Scientist: The target is the bacterial RNA-binding protein KhpA: MKSLIEDIVKALVDQPGEVQIKEVIGEHAHVLELRVAKDDLGKVIGKGGAHASAIRTLMSAASGKEKKRYILEIIEH

The starting minibinder is: SELRRQRRAFASIILHLFGPLLGVDEEDYRELAHVARNEVDSFDDVEAFLRRLARLAGASPRARADLMRIFRAFRRELQ

Folding the sequences together gives this model.
């Protein structure tokens, strides 16, 4: 999951070298904490949050019913 | 099937995220959206879809490589 989201986000942003994902393993979910360059936040979130919503939908679709739940947190400054 | 839905969802979402970014016009976007929802069944279909997206967009070699890297990560995740 982490590698898939990382590759998508790096392709969306102007500064792919600043993309960082930290996976935090919780009791009920894996949390992916996403950091990007400040000027790239809008490219990841998208107008009205449309890009962030699409990425979360992809995460849900890719995880299947037997895999652990994943949560995407976009860390804002 | 669940796998078919996952592959179609992936194709649709990649089109949504990258179609406008890569400069796909409205007519090509509508056709690609129809293909993603109705005509993607296998991983080979997903690969062909992304290559078609890149061609219609006139994507740079780097952008094309990024799409293929994303496809390989998606395939690996579902295997």

Every structure and outcome here comes from prediction, not from laboratory measurement.

What does F18→L do in the binder's first helix?

Colleague: It is expected to hurt. F18 rests against the target's I8, A11 and L12, while leucine misses I8. The binder's I14 picks up I8, but its D66 loses A11. The aromatic ring probably fills this hydrophobic patch more completely.

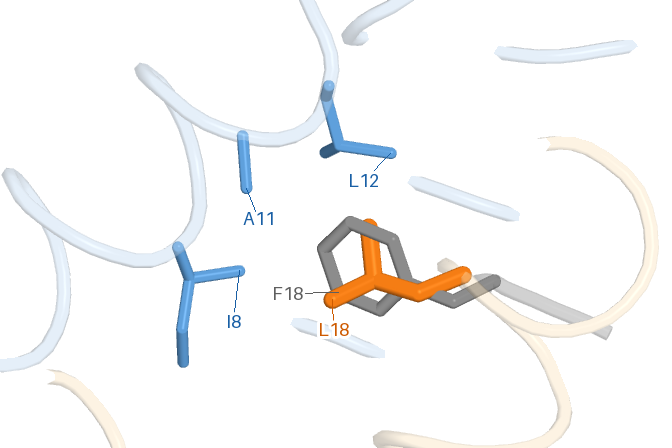
F18→L beside target I8, A11 and L12, with the old side chain gray, the new one orange and target residues blue. In every panel, a dashed line is a polar contact in that particular model; a bond that most other predictions lack is treated as absent in the text.

Scientist: What about E77→D, in the binder's fourth helix?

Colleague: That mutant ranks worse. Glutamate hydrogen-bonds to the backbone of target M1 and also lies against that residue. Aspartate keeps the bond but loses the packing, and binder L17 and L21 both leave target L12. The shorter side chain may hold the bond only by shifting the binder.

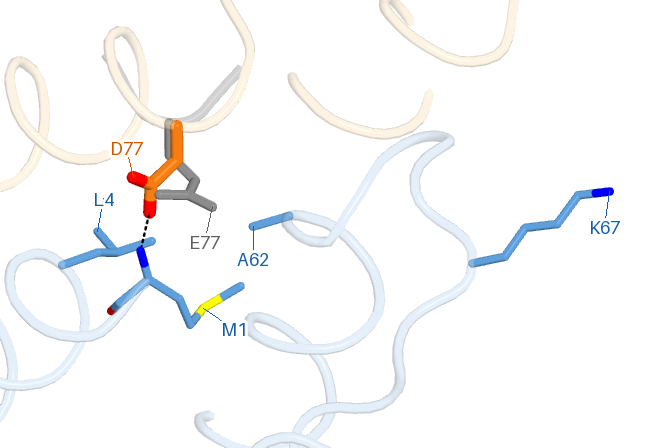
E77→D near target M1, L4, A62 and K67.

Scientist: Back in helix 1, how does I13→A fare?

Colleague: It is predicted to be harmless. Isoleucine covers target A54, T57 and L58, whereas alanine reaches only L58, and binder Q6 loses its hydrogen bond to target A61. However, binder I14 now meets L58, and binder F74 meets A61 and A62, which may compensate. With no gain, the baseline keeps I13.

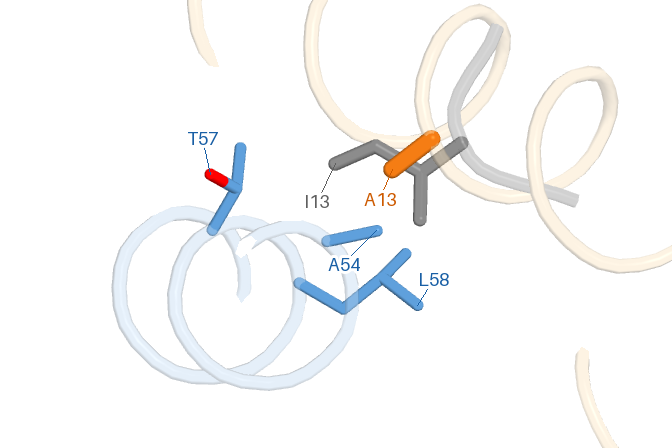
I13→A with target A54, T57 and L58.

Scientist: And Q6→M, earlier in that helix?

Colleague: It ranks about the same, so Q6 stays. Methionine lies against target A61 as glutamine does, but cannot reproduce the hydrogen bond to its backbone. Meanwhile, the backbone of binder L78 gains a hydrogen bond to target K65. The Q6 bond seems dispensable, at least when other contacts form.

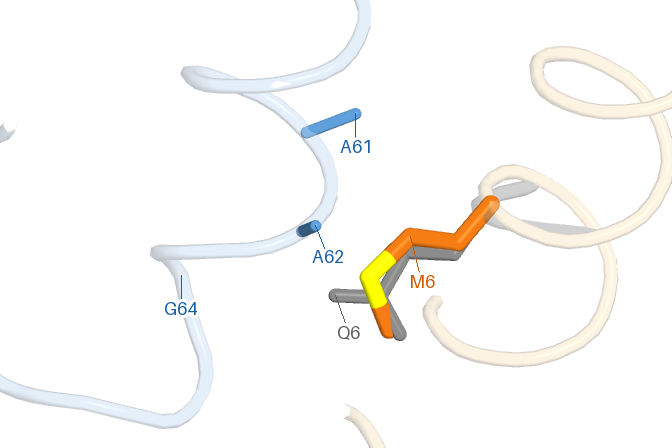
Q6→M near target A61, A62 and G64.

Scientist: What happens with I70→Y in helix 4?

Colleague: This mutant is predicted to bind far more weakly. Tyrosine touches target D7 and I8 just as isoleucine does, but the surroundings rearrange. Binder R69 gains a salt bridge to D7, and F74 and E77 reach target A62, while binder L21 and D66 lose target L12 and A11. I infer that the large ring disturbs a close fit.

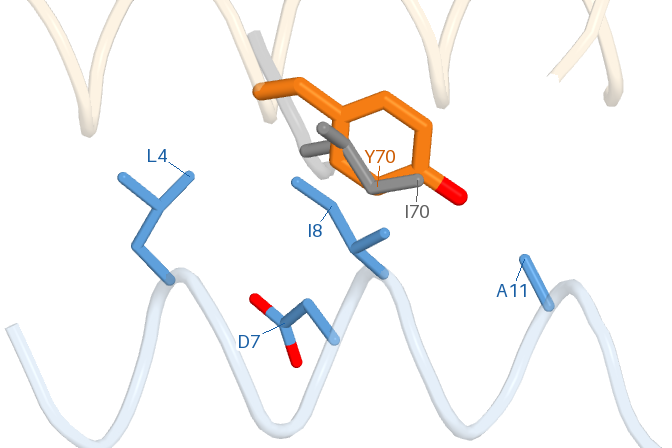
I70→Y among target L4, D7, I8 and A11.

Scientist: How about L21→E, toward the end of helix 1?

Colleague: Predicted binding is essentially unchanged. Leucine sits against target L12, which glutamate only grazes, and binder F74 gains contact with target L4. Position 21 may lie at the rim, where a charge can face water. The baseline retains leucine.

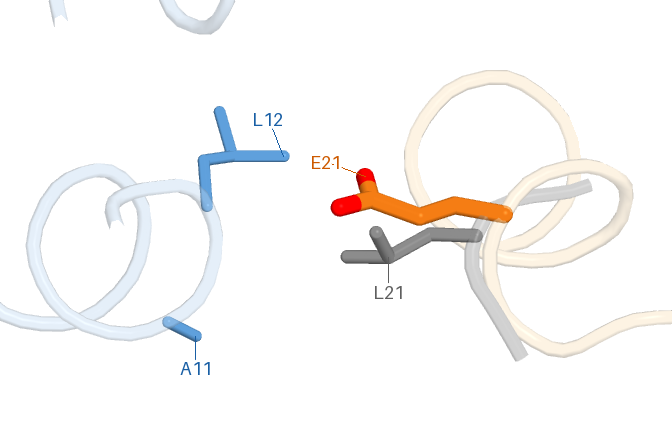
L21→E beside target A11 and L12.

Scientist: Suppose the mutation is F18→D.

Colleague: It is expected to hurt badly. Phenylalanine covers target I8, A11 and L12, but with aspartate there is no reliable prediction of how the binder docks. Burying a charge against nonpolar residues is costly, and aspartate is also much smaller. Together with the leucine result, this suggests that position 18 needs hydrophobic bulk.

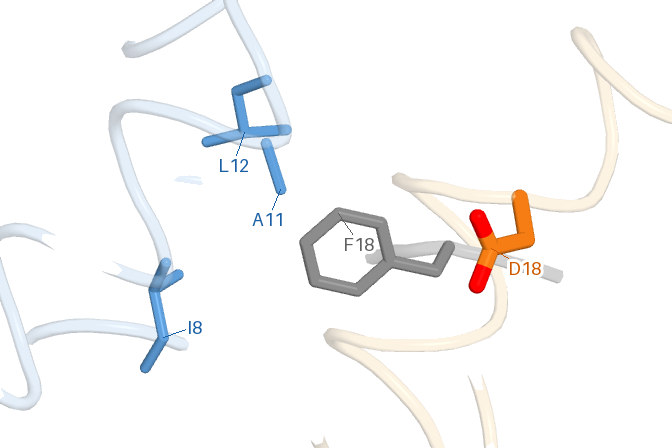
F18→D with target I8, A11 and L12.

Scientist: What does I70→R do?

Colleague: It ranks far worse. Isoleucine's contacts with target D7 and I8 give way to an uncertain binding arrangement. Arginine could in principle pair with D7, but this position also faces the nonpolar I8. Both arginine and tyrosine are larger and more polar than isoleucine, so the site probably prefers a compact hydrophobic residue.

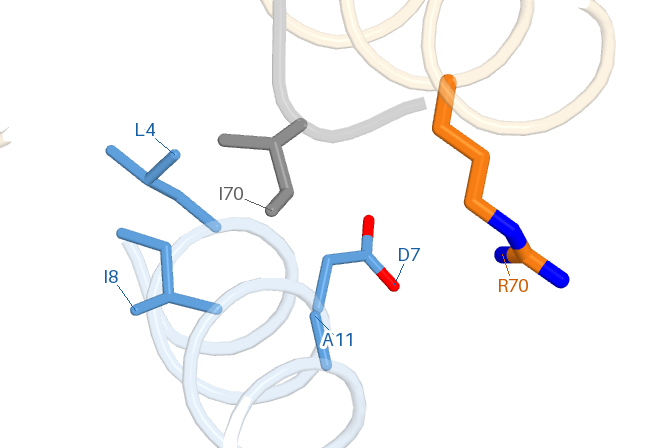
I70→R, overlaid on the baseline's pose, with target L4, D7, I8 and A11.

Scientist: And F10→I in helix 1?

Colleague: That is predicted to diminish binding sharply. F10 leans on target L58, while isoleucine makes no consistent contact with the target. Binder F74 picks up target L4 and L58, but binder L17 loses target L12. Isoleucine apparently lacks the ring's reach, despite being hydrophobic.

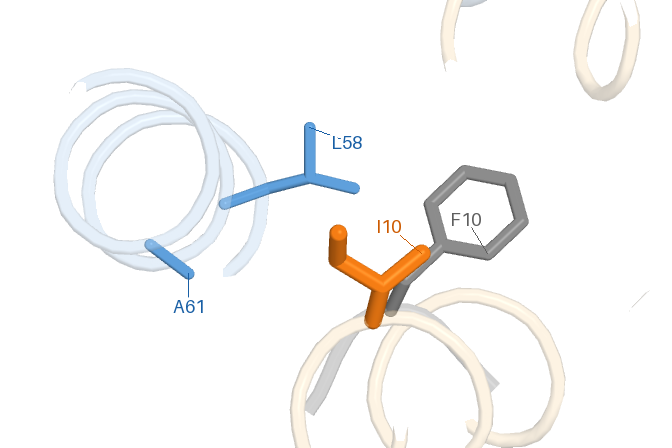
F10→I near target L58 and A61.

Scientist: Next door, what about A9→F?

Colleague: It is predicted to be harmful. Alanine only brushes target A61. Phenylalanine settles against it, but binder L17 loses target A54. The ring may be too bulky here, nudging helix 1 out of place, so an added contact need not improve the whole interface.

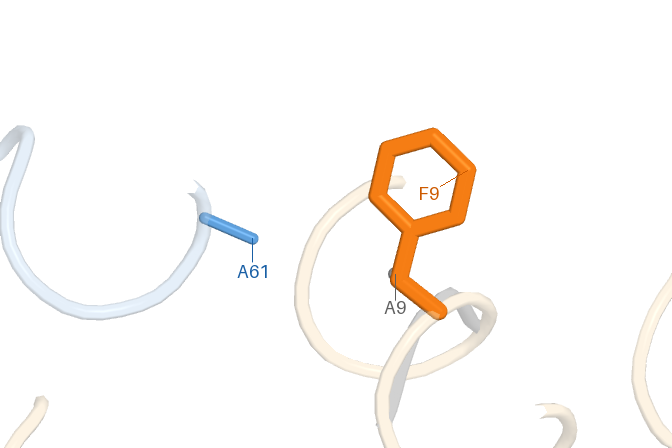
A9→F beside target A61.

Scientist: In helix 4, how does F74→M do?

Colleague: It ranks worse. Either side chain makes only glancing contact with target L4, and the mutant even adds contacts, from binder I14 to target I8 and from binder E77 to L4. These don't explain the decline. Perhaps the rigid ring supports the binder's shape better than flexible methionine does.

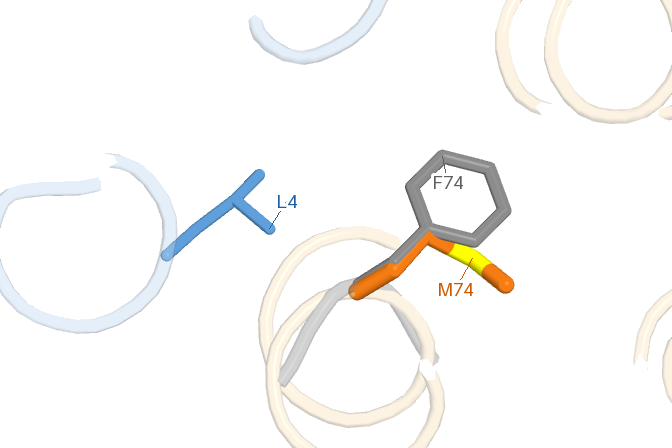
F74→M beside target L4.

Scientist: And F74→L at the same position?

Colleague: Binding is predicted to be much weaker. Leucine makes fuller contact with target L4 than phenylalanine does, yet binder F18 loses target I8. As with methionine, hydrophobicity alone seems insufficient, and the ring may help position the residues around it.

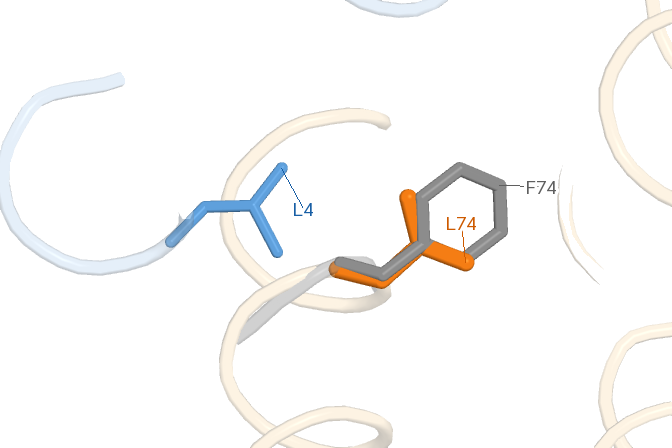
F74→L with target L4.

Scientist: What about D41→R, in a loop of the binder?

Colleague: It is expected to help, and this mutant becomes the baseline. Neither residue keeps in contact with the target, so the interface offers no direct explanation. Reversing the charge might affect the loop or the binder's overall electrostatics, but that is speculation.

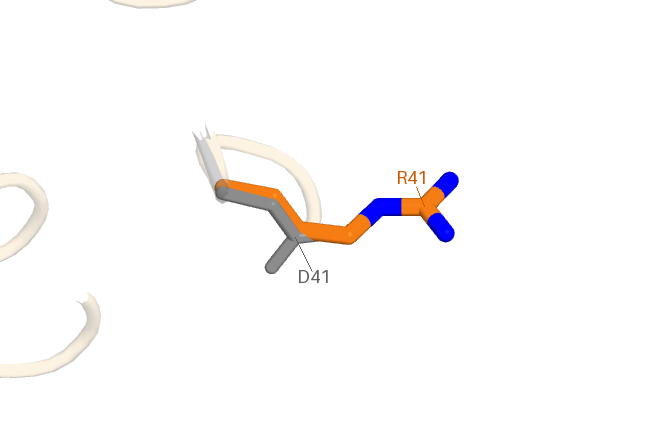
D41→R, with no target residue near enough to be drawn.

Scientist: With R41 in place, what does L17→M do in helix 1?

Colleague: It is predicted to be very harmful. In this baseline, leucine sits against target L12 and H51. Methionine keeps H51 and reaches I8 and A54, but gives up L12, while binder E2 gains a hydrogen bond to the backbone of target K65. Leucine's branched shape probably fits the space beside L12 better than a long, flexible chain.

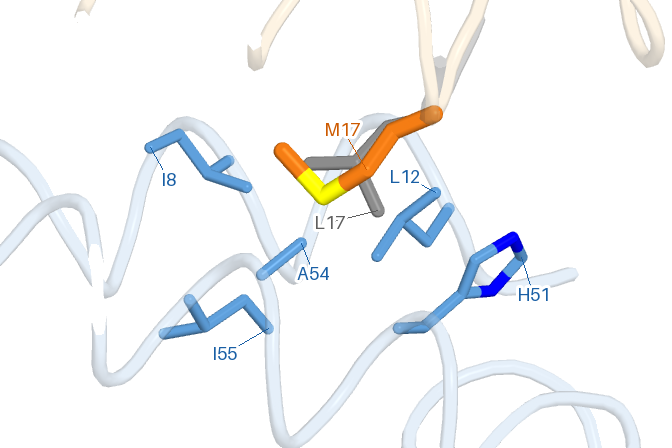
L17→M among target I8, L12, H51, A54 and I55.

Scientist: How does A9→I fare?

Colleague: This one is predicted to boost binding, so I9 joins R41 in the baseline. Alanine's light touch on target A61 becomes real packing. Phenylalanine also reached A61, but isoleucine does so without costing a contact elsewhere. A medium-sized hydrophobic residue seems to suit the available space.

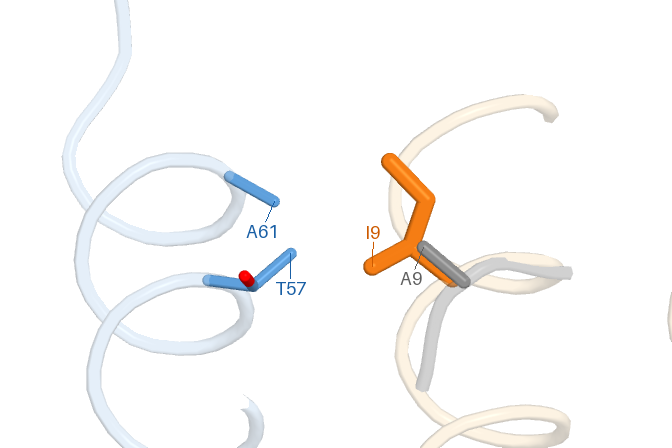
A9→I near target T57 and A61.

Scientist: Further along helix 1, what about H16→L?

Colleague: The mutant is predicted to bind more tightly, and L16 is carried forward with I9 and R41. Histidine and leucine both just skim target A50, H51 and A54, so the contacts don't account for the gain. Leucine favors helices and may suit the nearby alanines, either of which could contribute.

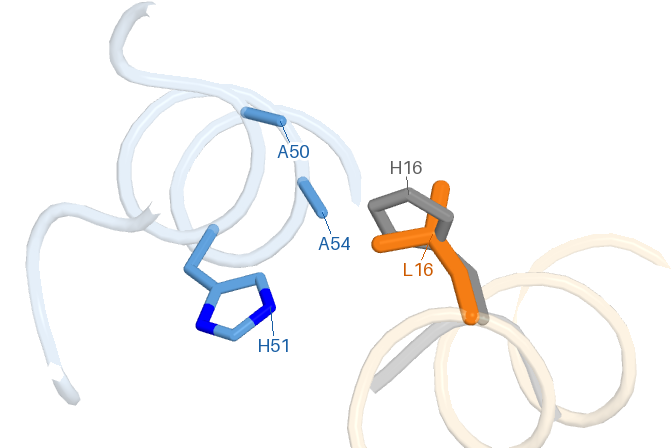
H16→L with target A50, H51 and A54.

Scientist: What is the effect of R69→I in helix 4?

Colleague: It is expected to hurt, so R69 stays. Both side chains lie against target D7, but isoleucine puts a purely nonpolar group beside that acid. Arginine's positive charge probably complements D7, even without a defined salt bridge in the baseline.

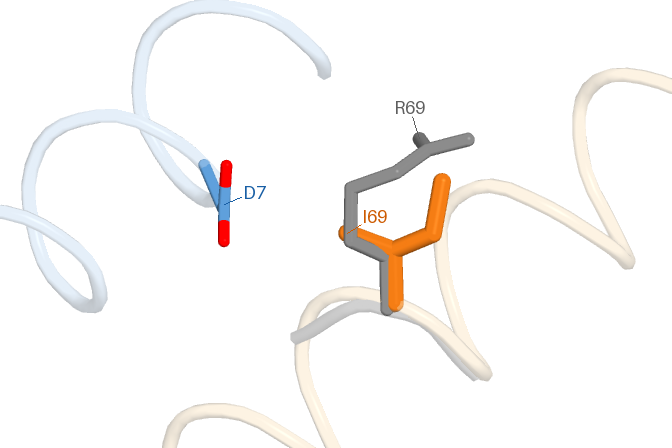
R69→I beside target D7.

Scientist: And F74→Q?

Colleague: It ranks far worse. F74 only grazes target L4 and L58 in this baseline, yet with glutamine the complex can no longer be modelled confidently. Methionine, leucine and glutamine all fall short here, which suggests that the ring has a structural role beyond its light contact with the target.

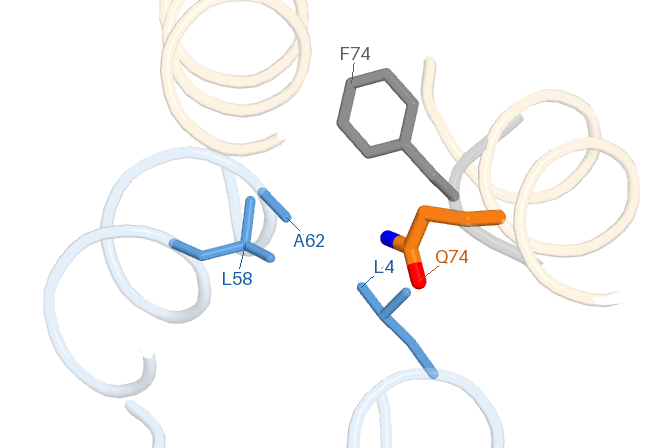
F74→Q, overlaid on the baseline's pose, with target L4, L58 and A62.

Scientist: What about R76→S, also in helix 4?

Colleague: It is predicted to be harmless, with no gain, so the baseline keeps R76. Arginine just brushes target S3, serine has no lasting target contact, and binder F74 settles against target L4. Position 76 appears peripheral.

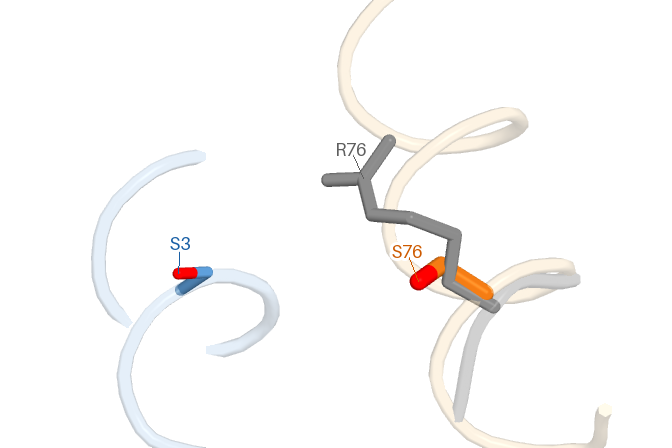
R76→S near target S3.

Scientist: Which design comes out best overall?

Colleague: The one carrying A9→I, H16→L and D41→R. It ranks far better than the start, and its interface is predicted with confidence. Its sequence is: SELRRQRRIFASIILLLFGPLLGVDEEDYRELAHVARNEVRSFDDVEAFLRRLARLAGASPRARADLMRIFRAFRRELQ

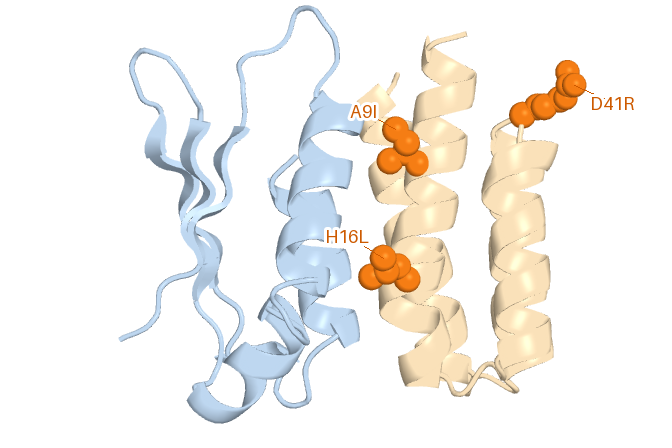
The final complex, with the target pale blue, the binder pale orange and the side chains that differ from the start as orange spheres.

Scientist: So what does this target want from a binder?

Colleague: The predictions favor a closely fitted, mostly hydrophobic face formed by binder helices 1 and 4. In helix 1, that means an aromatic F10 against target L58, another aromatic, F18, across target I8, A11 and L12, and a branched L17 against target L12, H51 and I55. A medium-sized hydrophobic residue such as I9 suits target A61.

In helix 4, they favor a compact I70 against target D7 and I8, a positive R69 beside D7, and E77, long enough both to hydrogen-bond to target M1 and to lie against it. F74 is worth keeping despite its light contact. L16 and R41 are also favored, for less certain reasons, while binder positions 6, 13, 21 and 76 each tolerate the one replacement tried.

The predictions argue against charges at binder positions 18 and 70, large rings at 9 and 70, and giving up the rings at 10, 18 and 74. Shortening E77, removing the charge of R69 and swapping L17 for methionine are also disfavored. On this surface, a side chain's shape appears to matter as much as its hydrophobicity.